Interviewer: How does a minibinder grip a site where small hydrophobic side chains lie among charged and polar ones? The target is a RidA family protein from Eubacteriales.

Its sequence is: MESEIKKYGCFVKGVEQKYPNVAPGTPIYANAVVVDNIVYVSGMTAQKFEDGSCTTNTMQDQMWVALSKMKQVLEEAGSCLENVFKTFIMLKDIKDYPVMRATELKFYQEYAPELAEHPAASTILQAGCLARPEFLVEIECMAVLNRKKD

The 92-residue starting binder is: SSFFLNEAENASFSRIVEGLYEASDDELLLLIDLFENSSPAEVIEILSGEEGIDEELREAIAEFLSSENSERNHSDAGLVIKAMYQFKQWQK

A model of the two together, with the target as the first chain:
């Protein structure tokens, strides 16, 4: 059996962004990797794809940004939010867990109602730190590329 | 709609979250029931007389729900109240 591996960067308005794209060089990681029918999405923070800035400072706003980026990356890879079956969530402070989950559920209710009703498997932990001190949350996921019909 | 709150809404929302951390299981269950069965205006009215809920928490909720976005804010607060109750049960 042979596996096909495809790699994806971030796409903003249909243009791939080699984030962080502030210096010449080869990207150090992909935003998503597809192995056969499984999509692996890199950790998403509130760091914007456009310019690497973080302009949000509450859990609800940062989580919404992170989830929006995750949704975008899944779609660029040919998948969607409804296909997510596992999340891994790193919190700067575990006390933000209720706001993080409320935001996640609200996001899924709007963009992935089946996922809102039938949640993915999920792992949560409090991190010692994230890549920048202003980051409150980082989320990665796994999804199927294509769901089988009945 | 998004979770993005204006500055005043963020302030009252933060006070709600802080108050929920201090709330008892009975207070949280009362709030869950209230938010599931009452409009934003009804929540404000009922909480004004609810001595079983901390005064600062009642005030923060009333401020948050008095926004021009009262229906959204009511929905958002309801989600957080439930998530807080679940989190506290998980931590026991």

Designer: It must cover nonpolar surface without stranding the neighboring charges. All structures and outcomes here come from computation, not measurement.

Interviewer: What does p.Ser1Arg + p.Met84Leu do to the starting binder?

Designer: Ser1, in the N-terminal loop, hydrogen-bonds through its backbone to target Glu110, and Met84, in helix 5, rests on target Pro98. The mutant ranks far worse. Arg1 only grazes target Lys106, Leu84 keeps the proline contact, and binder Phe4 leaves target Trp64. This pair alone cannot show which mutation is responsible.

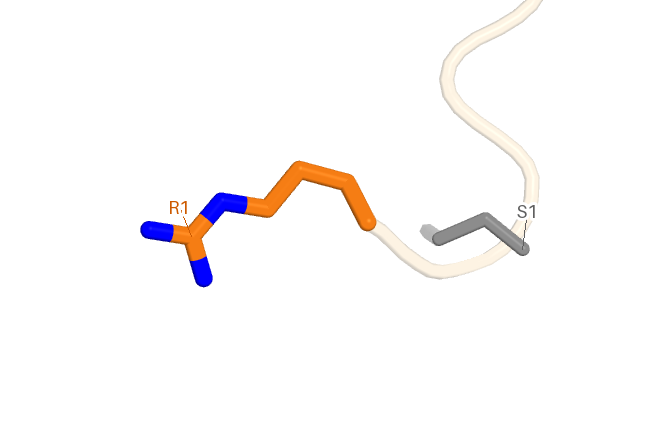
Binder p.Ser1Arg, old binder overlaid on the new pose, old side chain gray and new orange; target residues, otherwise blue, are too distant to appear. Here and below, any dashes link polar atoms that lie close in one sampled model; the description keeps to bonds found in a majority of the models.

Interviewer: And p.Ser1Trp?

Designer: Replacing the same serine, bonded to target Glu110, is disfavored by the calculation. Trp1 lies against target Gln60, Ala102, Thr103 and Lys106, but binder Ser2 and Phe3 lose contacts. The bulky ring may displace its neighbors.

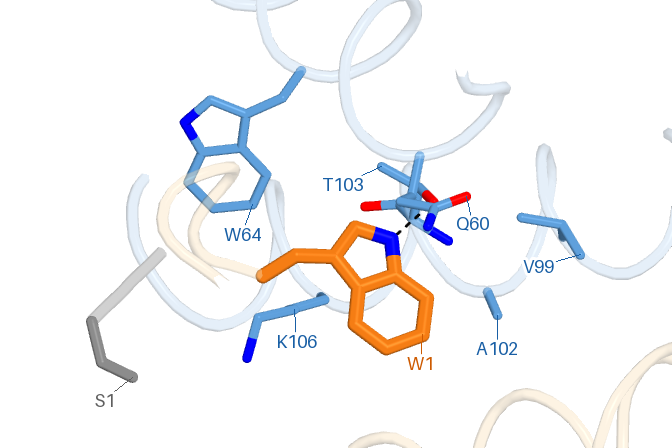
Binder p.Ser1Trp, old binder overlaid on the new pose, near target Gln60, Ala102, Thr103 and Lys106.

Interviewer: What about p.Met84Leu alone?

Designer: Met84 touches target Pro98, and the modelled interaction gets weaker with leucine. That contact survives, and binder Tyr21 also reaches the proline, so the contacts don't explain the decline. The earlier pair's larger drop suggests that Arg1 adds its own cost.

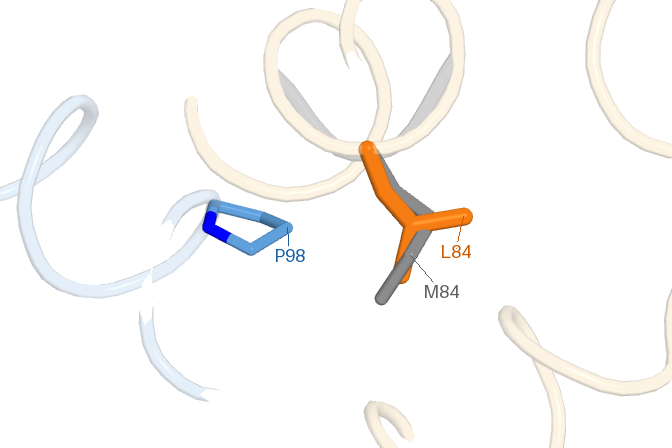
Binder p.Met84Leu beside target Pro98.

Interviewer: How does p.Tyr21Arg + p.Glu50Asp fare?

Designer: Tyr21, in helix 1, leans on target Lys95 and hydrogen-bonds to its backbone, while loop residue Glu50 has no lasting target contact. This mutant ranks better and becomes the incumbent, the design that subsequent mutations build on. Arg21 keeps those interactions and adds a salt bridge to target Asp96, while Asp50 stays unengaged. The bridge is the likely reason, though neither mutation is isolated.

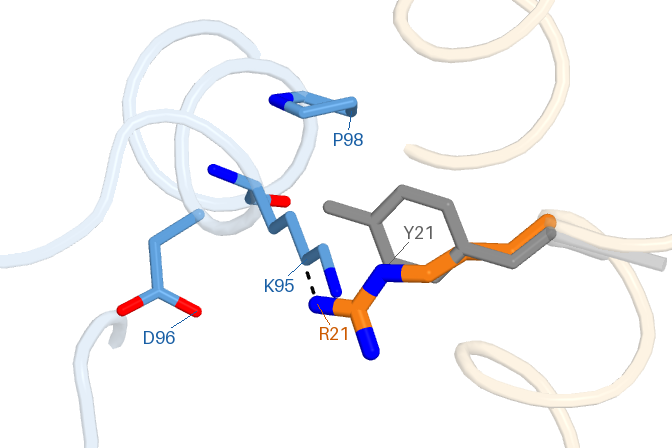
Binder p.Tyr21Arg with target Lys95, Asp96 and Pro98.

Interviewer: What happens with p.Val80Glu?

Designer: Val80, in helix 5, meets target Ala102. The mutant is expected to be a much weaker binder. Glu80 contacts target Pro98 and Val99, hydrogen-bonding to the latter's backbone, and the binder's N-terminal contacts shift. That bond probably cannot repay stripping water from a carboxylate.

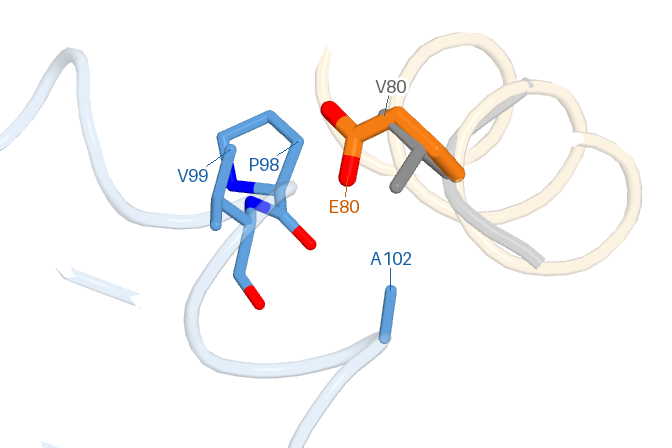
Binder p.Val80Glu with target Pro98, Val99 and Ala102.

Interviewer: And p.Asn10Thr?

Designer: Asn10, in helix 1, hydrogen-bonds to target Gln60. The ranking hardly moves, so the incumbent stays. Thr10 loses the bond and merely brushes target Thr58, while binder Phe3 shifts onto target Asp61 and Val65, perhaps compensating.

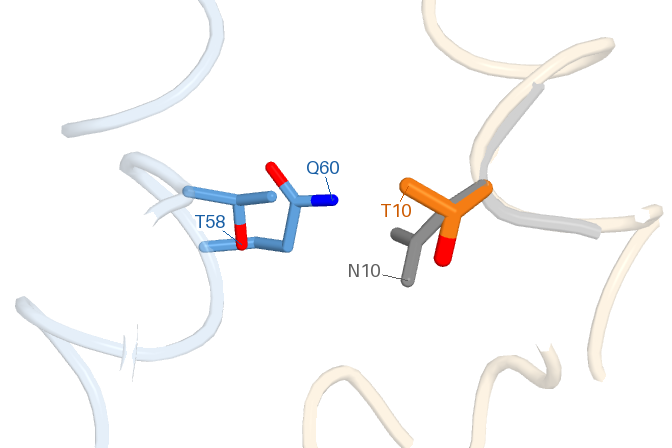
Binder p.Asn10Thr with target Thr58 and Gln60.

Interviewer: What of p.Arg21Tyr + p.Leu79Ile?

Designer: Arg21 engages target Lys95 and Asp96, and Leu79, in helix 5, nestles against target Ala102, Leu105 and Lys106. The calculation strongly disfavors the pair. Tyr21 lacks the salt bridge, and Ile79, branched closer to the backbone, reaches only the alanine. Both losses may contribute.

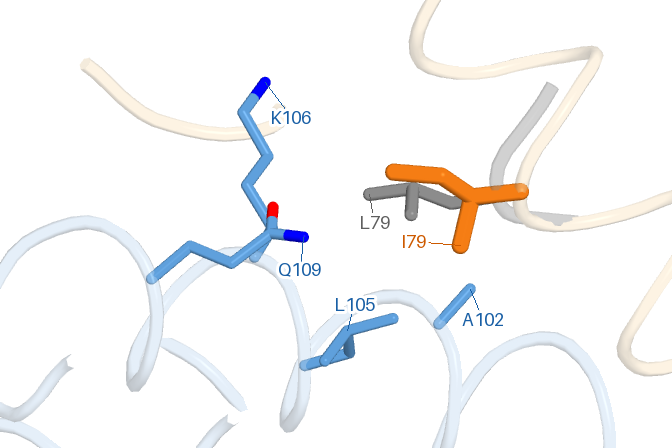
Binder p.Leu79Ile with target Ala102, Leu105, Lys106 and Gln109.

Interviewer: And p.Phe3Met + p.Phe13Arg?

Designer: Loop residue Phe3 contacts target Gln60, Thr103 and Lys106, and Phe13, in helix 1, shares that glutamine. The mutant ranks far worse. Its placement is too uncertain to describe new contacts. Losing aromatic surface could matter, but the mutations cannot be separated.

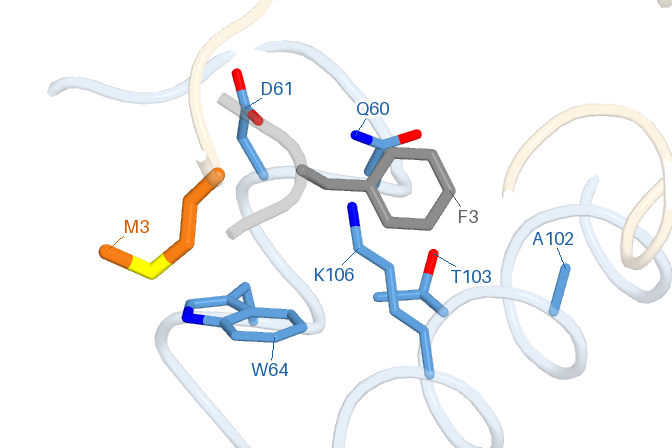
Binder p.Phe3Met near target Gln60, Trp64, Thr103 and Lys106.

Interviewer: How about p.Leu79Phe + p.Phe87Leu?

Designer: Leu79 touches target Ala102, Leu105 and Lys106, while Phe87, further along helix 5, covers target Ile94, Tyr97 and Pro98. The swap is predicted to destabilize the complex substantially. Phe79 trades target Lys106 for Arg101, Leu87 misses target Ile94, and binder Asp76 and Val80 lose packing. Where the bulk sits seems important, since overall composition is unchanged.

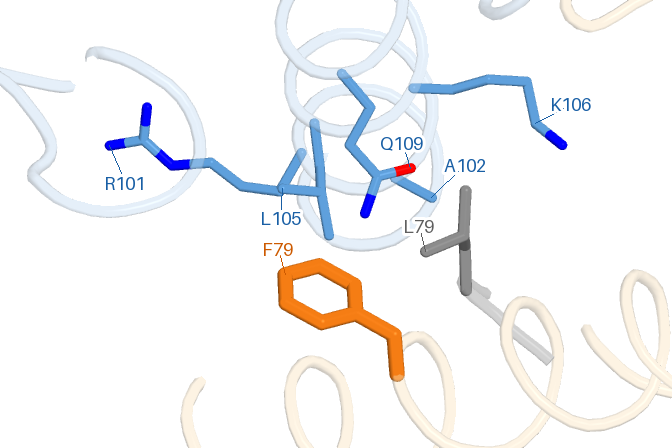
Binder p.Leu79Phe near target Arg101, Ala102, Leu105 and Lys106.

Interviewer: What does p.Asp76Tyr do?

Designer: Asp76, in helix 5, lies against target Lys106 and forms a salt bridge with it. The modelled interaction gets stronger, making this mutant the incumbent. Tyr76 spans target Ala102, Thr103 and Lys106 and hydrogen-bonds to the threonine. The binder's N-terminal loop also rearranges, with Phe3 and the Phe4 backbone engaging target Asp61. Broader packing plus a hydrogen bond apparently outweighs the lost charge pair.

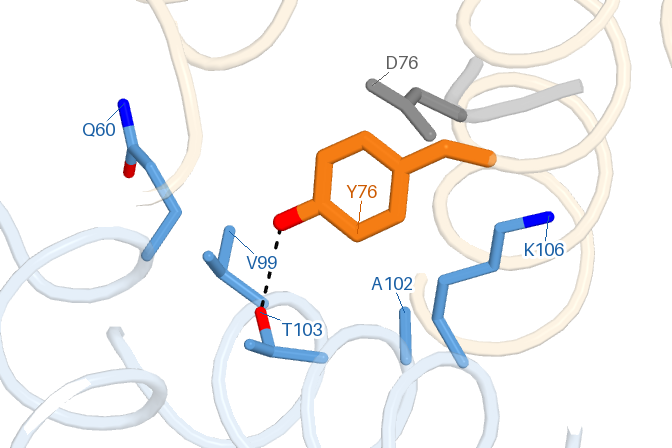
Binder p.Asp76Tyr near target Ala102, Thr103 and Lys106.

Interviewer: And p.Ala41Glu?

Designer: Ala41, in helix 3, has no persistent target contact. The mutant ranks about level and is not kept. Glu41 finds no partner either, which probably explains it.

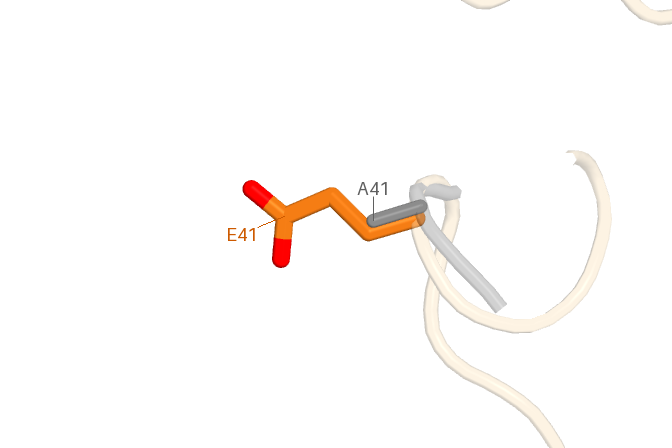
Binder p.Ala41Glu, with no target residue close enough to draw.

Interviewer: What about p.Glu68Ala?

Designer: Glu68 sits in a loop without a regular target partner. Predicted binding is essentially unchanged, and the incumbent stands. Ala68 is equally uninvolved, so this charge appears unimportant to the interface.

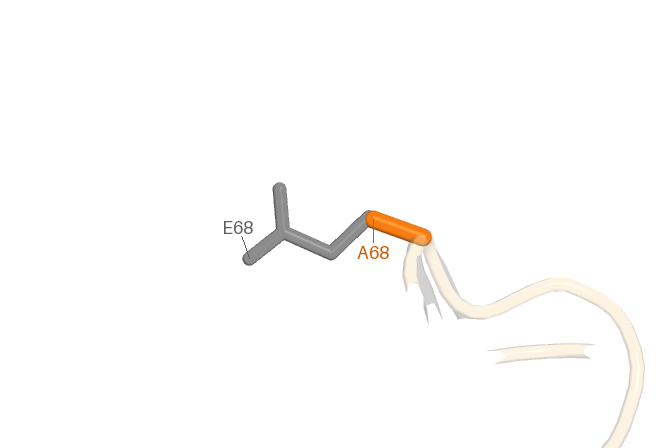
Binder p.Glu68Ala, with no target residue within drawing range.

Interviewer: How does p.Phe4Val fare?

Designer: Loop residue Phe4 now contacts target Trp64 and Lys106, and its backbone bonds to target Asp61. The mutant is expected to be a weaker binder. Val4 has no stable hold on the target, and binder Leu5 and Asn10 lose their hydrogen bonds to that aspartate. The ring plausibly anchors the surrounding loop.

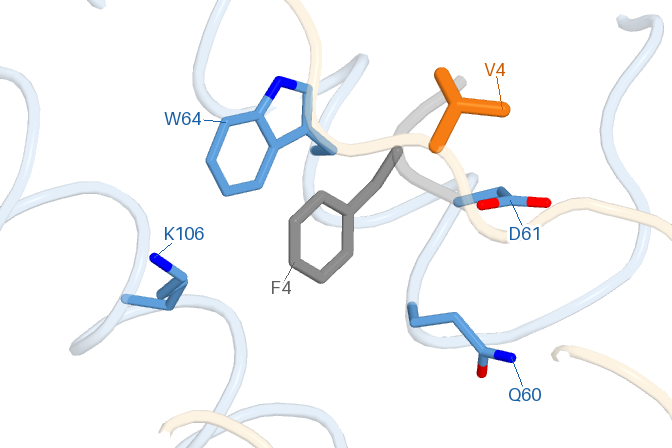
Binder p.Phe4Val with target Gln60, Asp61, Trp64 and Lys106.

Interviewer: And p.Ser2Asp?

Designer: Ser2, in the same loop, now only skims target Lys48, Thr56, Asp61 and Val65. The calculation favors this mutant, which becomes the incumbent. Asp2 settles against target Lys48 in a salt bridge and hydrogen-bonds to target Thr55. The carboxylate seems to turn loose proximity into specific pairing.

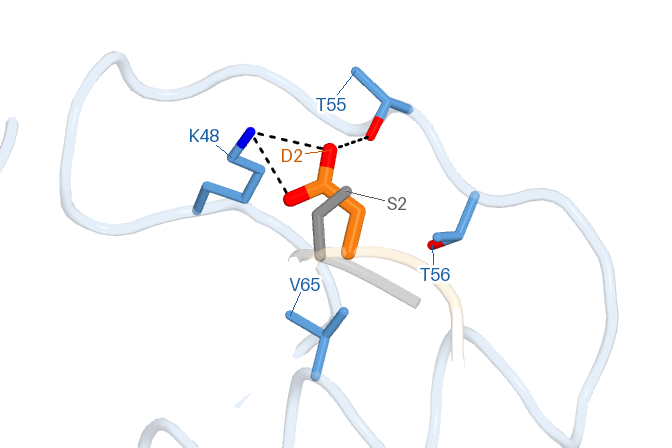
Binder p.Ser2Asp with target Lys48, Thr55, Thr56 and Val65.

Interviewer: What happens with p.Phe13Pro + p.Arg72Asp?

Designer: Phe13 rests on target Gln60 and Val99, and Arg72, in helix 5, just reaches target Lys106. The modelled interaction gets much weaker. Asp72 forms a salt bridge with that lysine, but Pro13 loses the valine and binder Asp2 loses its partners. Proline may distort helix 1, though its effect is not isolated.

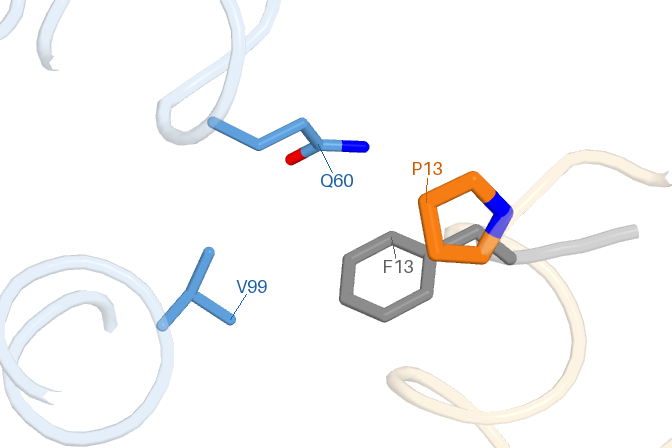
Binder p.Phe13Pro with target Gln60 and Val99.

Interviewer: And p.Tyr76Ile?

Designer: Tyr76 covers target Ala102, Thr103 and Lys106, bonding to the threonine. The mutant ranks worse. Ile76 keeps the alanine and lysine but loses the threonine entirely, suggesting that tyrosine's reach and hydroxyl supply something hydrophobicity alone does not.

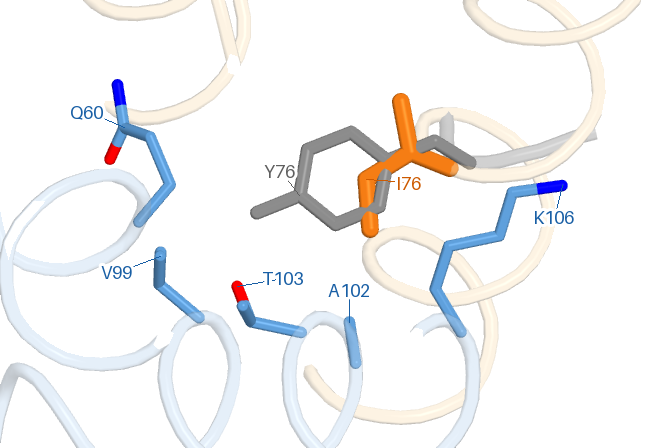
Binder p.Tyr76Ile near target Ala102, Thr103 and Lys106.

Interviewer: What of p.Ser75Thr?

Designer: Ser75, in helix 5, hydrogen-bonds to target Lys106. The calculation shows no real preference, so serine stays. Thr75 leans on the lysine instead, perhaps exchanging one modest interaction for another.

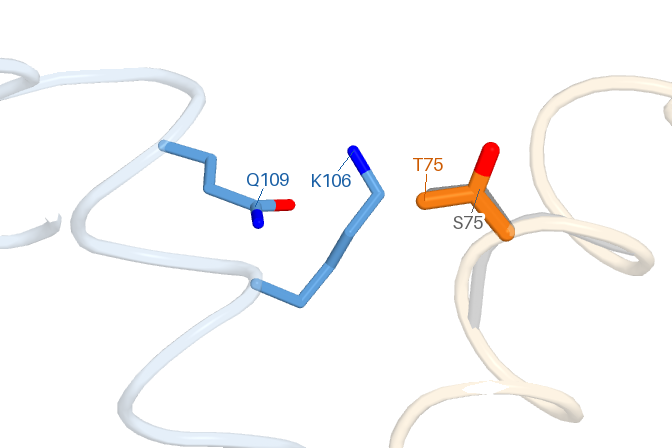
Binder p.Ser75Thr with target Lys106 and Gln109.

Interviewer: And p.Leu79Arg?

Designer: Leu79 fits against target Ala102, Leu105 and Lys106. Arginine is predicted to destabilize the complex greatly. Arg79 retains only the target leucine, and binder Ser75 loses its bond to the lysine. A positive charge probably suits neither the nonpolar patch nor the lysine beside it.

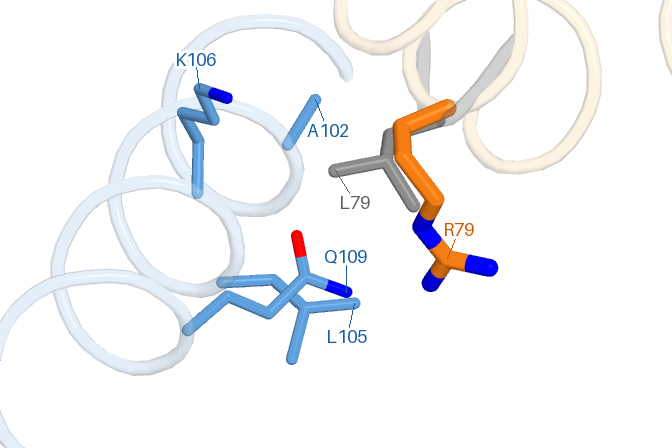
Binder p.Leu79Arg with target Ala102, Leu105, Lys106 and Gln109.

Interviewer: Which design comes out best overall?

Designer: The incumbent carrying p.Ser2Asp + p.Tyr21Arg + p.Glu50Asp + p.Asp76Tyr. It ranks far better than the start, and its interface is predicted with confidence.

Its sequence is: SDFFLNEAENASFSRIVEGLREASDDELLLLIDLFENSSPAEVIEILSGDEGIDEELREAIAEFLSSENSERNHSYAGLVIKAMYQFKQWQK

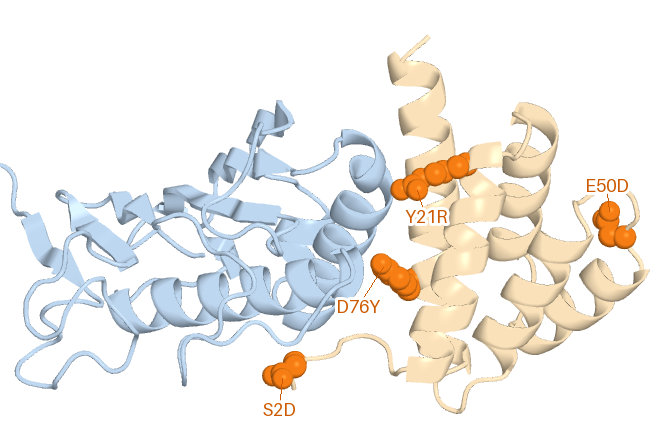
The whole final complex, target pale blue and binder pale orange, with side chains that differ from the start as orange spheres.

Interviewer: So what does this target want from a binder?

Designer: The predictions favor a largely nonpolar face on helix 5. Binder Leu79 and Val80 meet target Ala102, binder Ala83 and Met84 meet target Pro98, and binder Phe87 and Trp90 meet target Tyr97. At binder position 76 they prefer tyrosine, which both packs and hydrogen-bonds to target Thr103. Elsewhere they favor a ring at binder position 4 against target Trp64, while binder Phe13 and Val17 cover target Val99.

Around that core, the favored designs match charges, with binder Asp2 facing target Lys48 and binder Arg21 facing target Asp96, although the arginine's evidence comes only from paired mutations. The substitutions at binder positions 10, 41, 68 and 75 make little difference.

The predictions argue against Arg79 or Glu80 in the binder's nonpolar face, bulk at position 1, and Val4, Ile76 or Leu84. Less directly, paired mutations caution against replacing binder Phe3, Phe13 or Phe87, or giving position 79 another hydrophobic shape. Each new contact has to be weighed against those it displaces.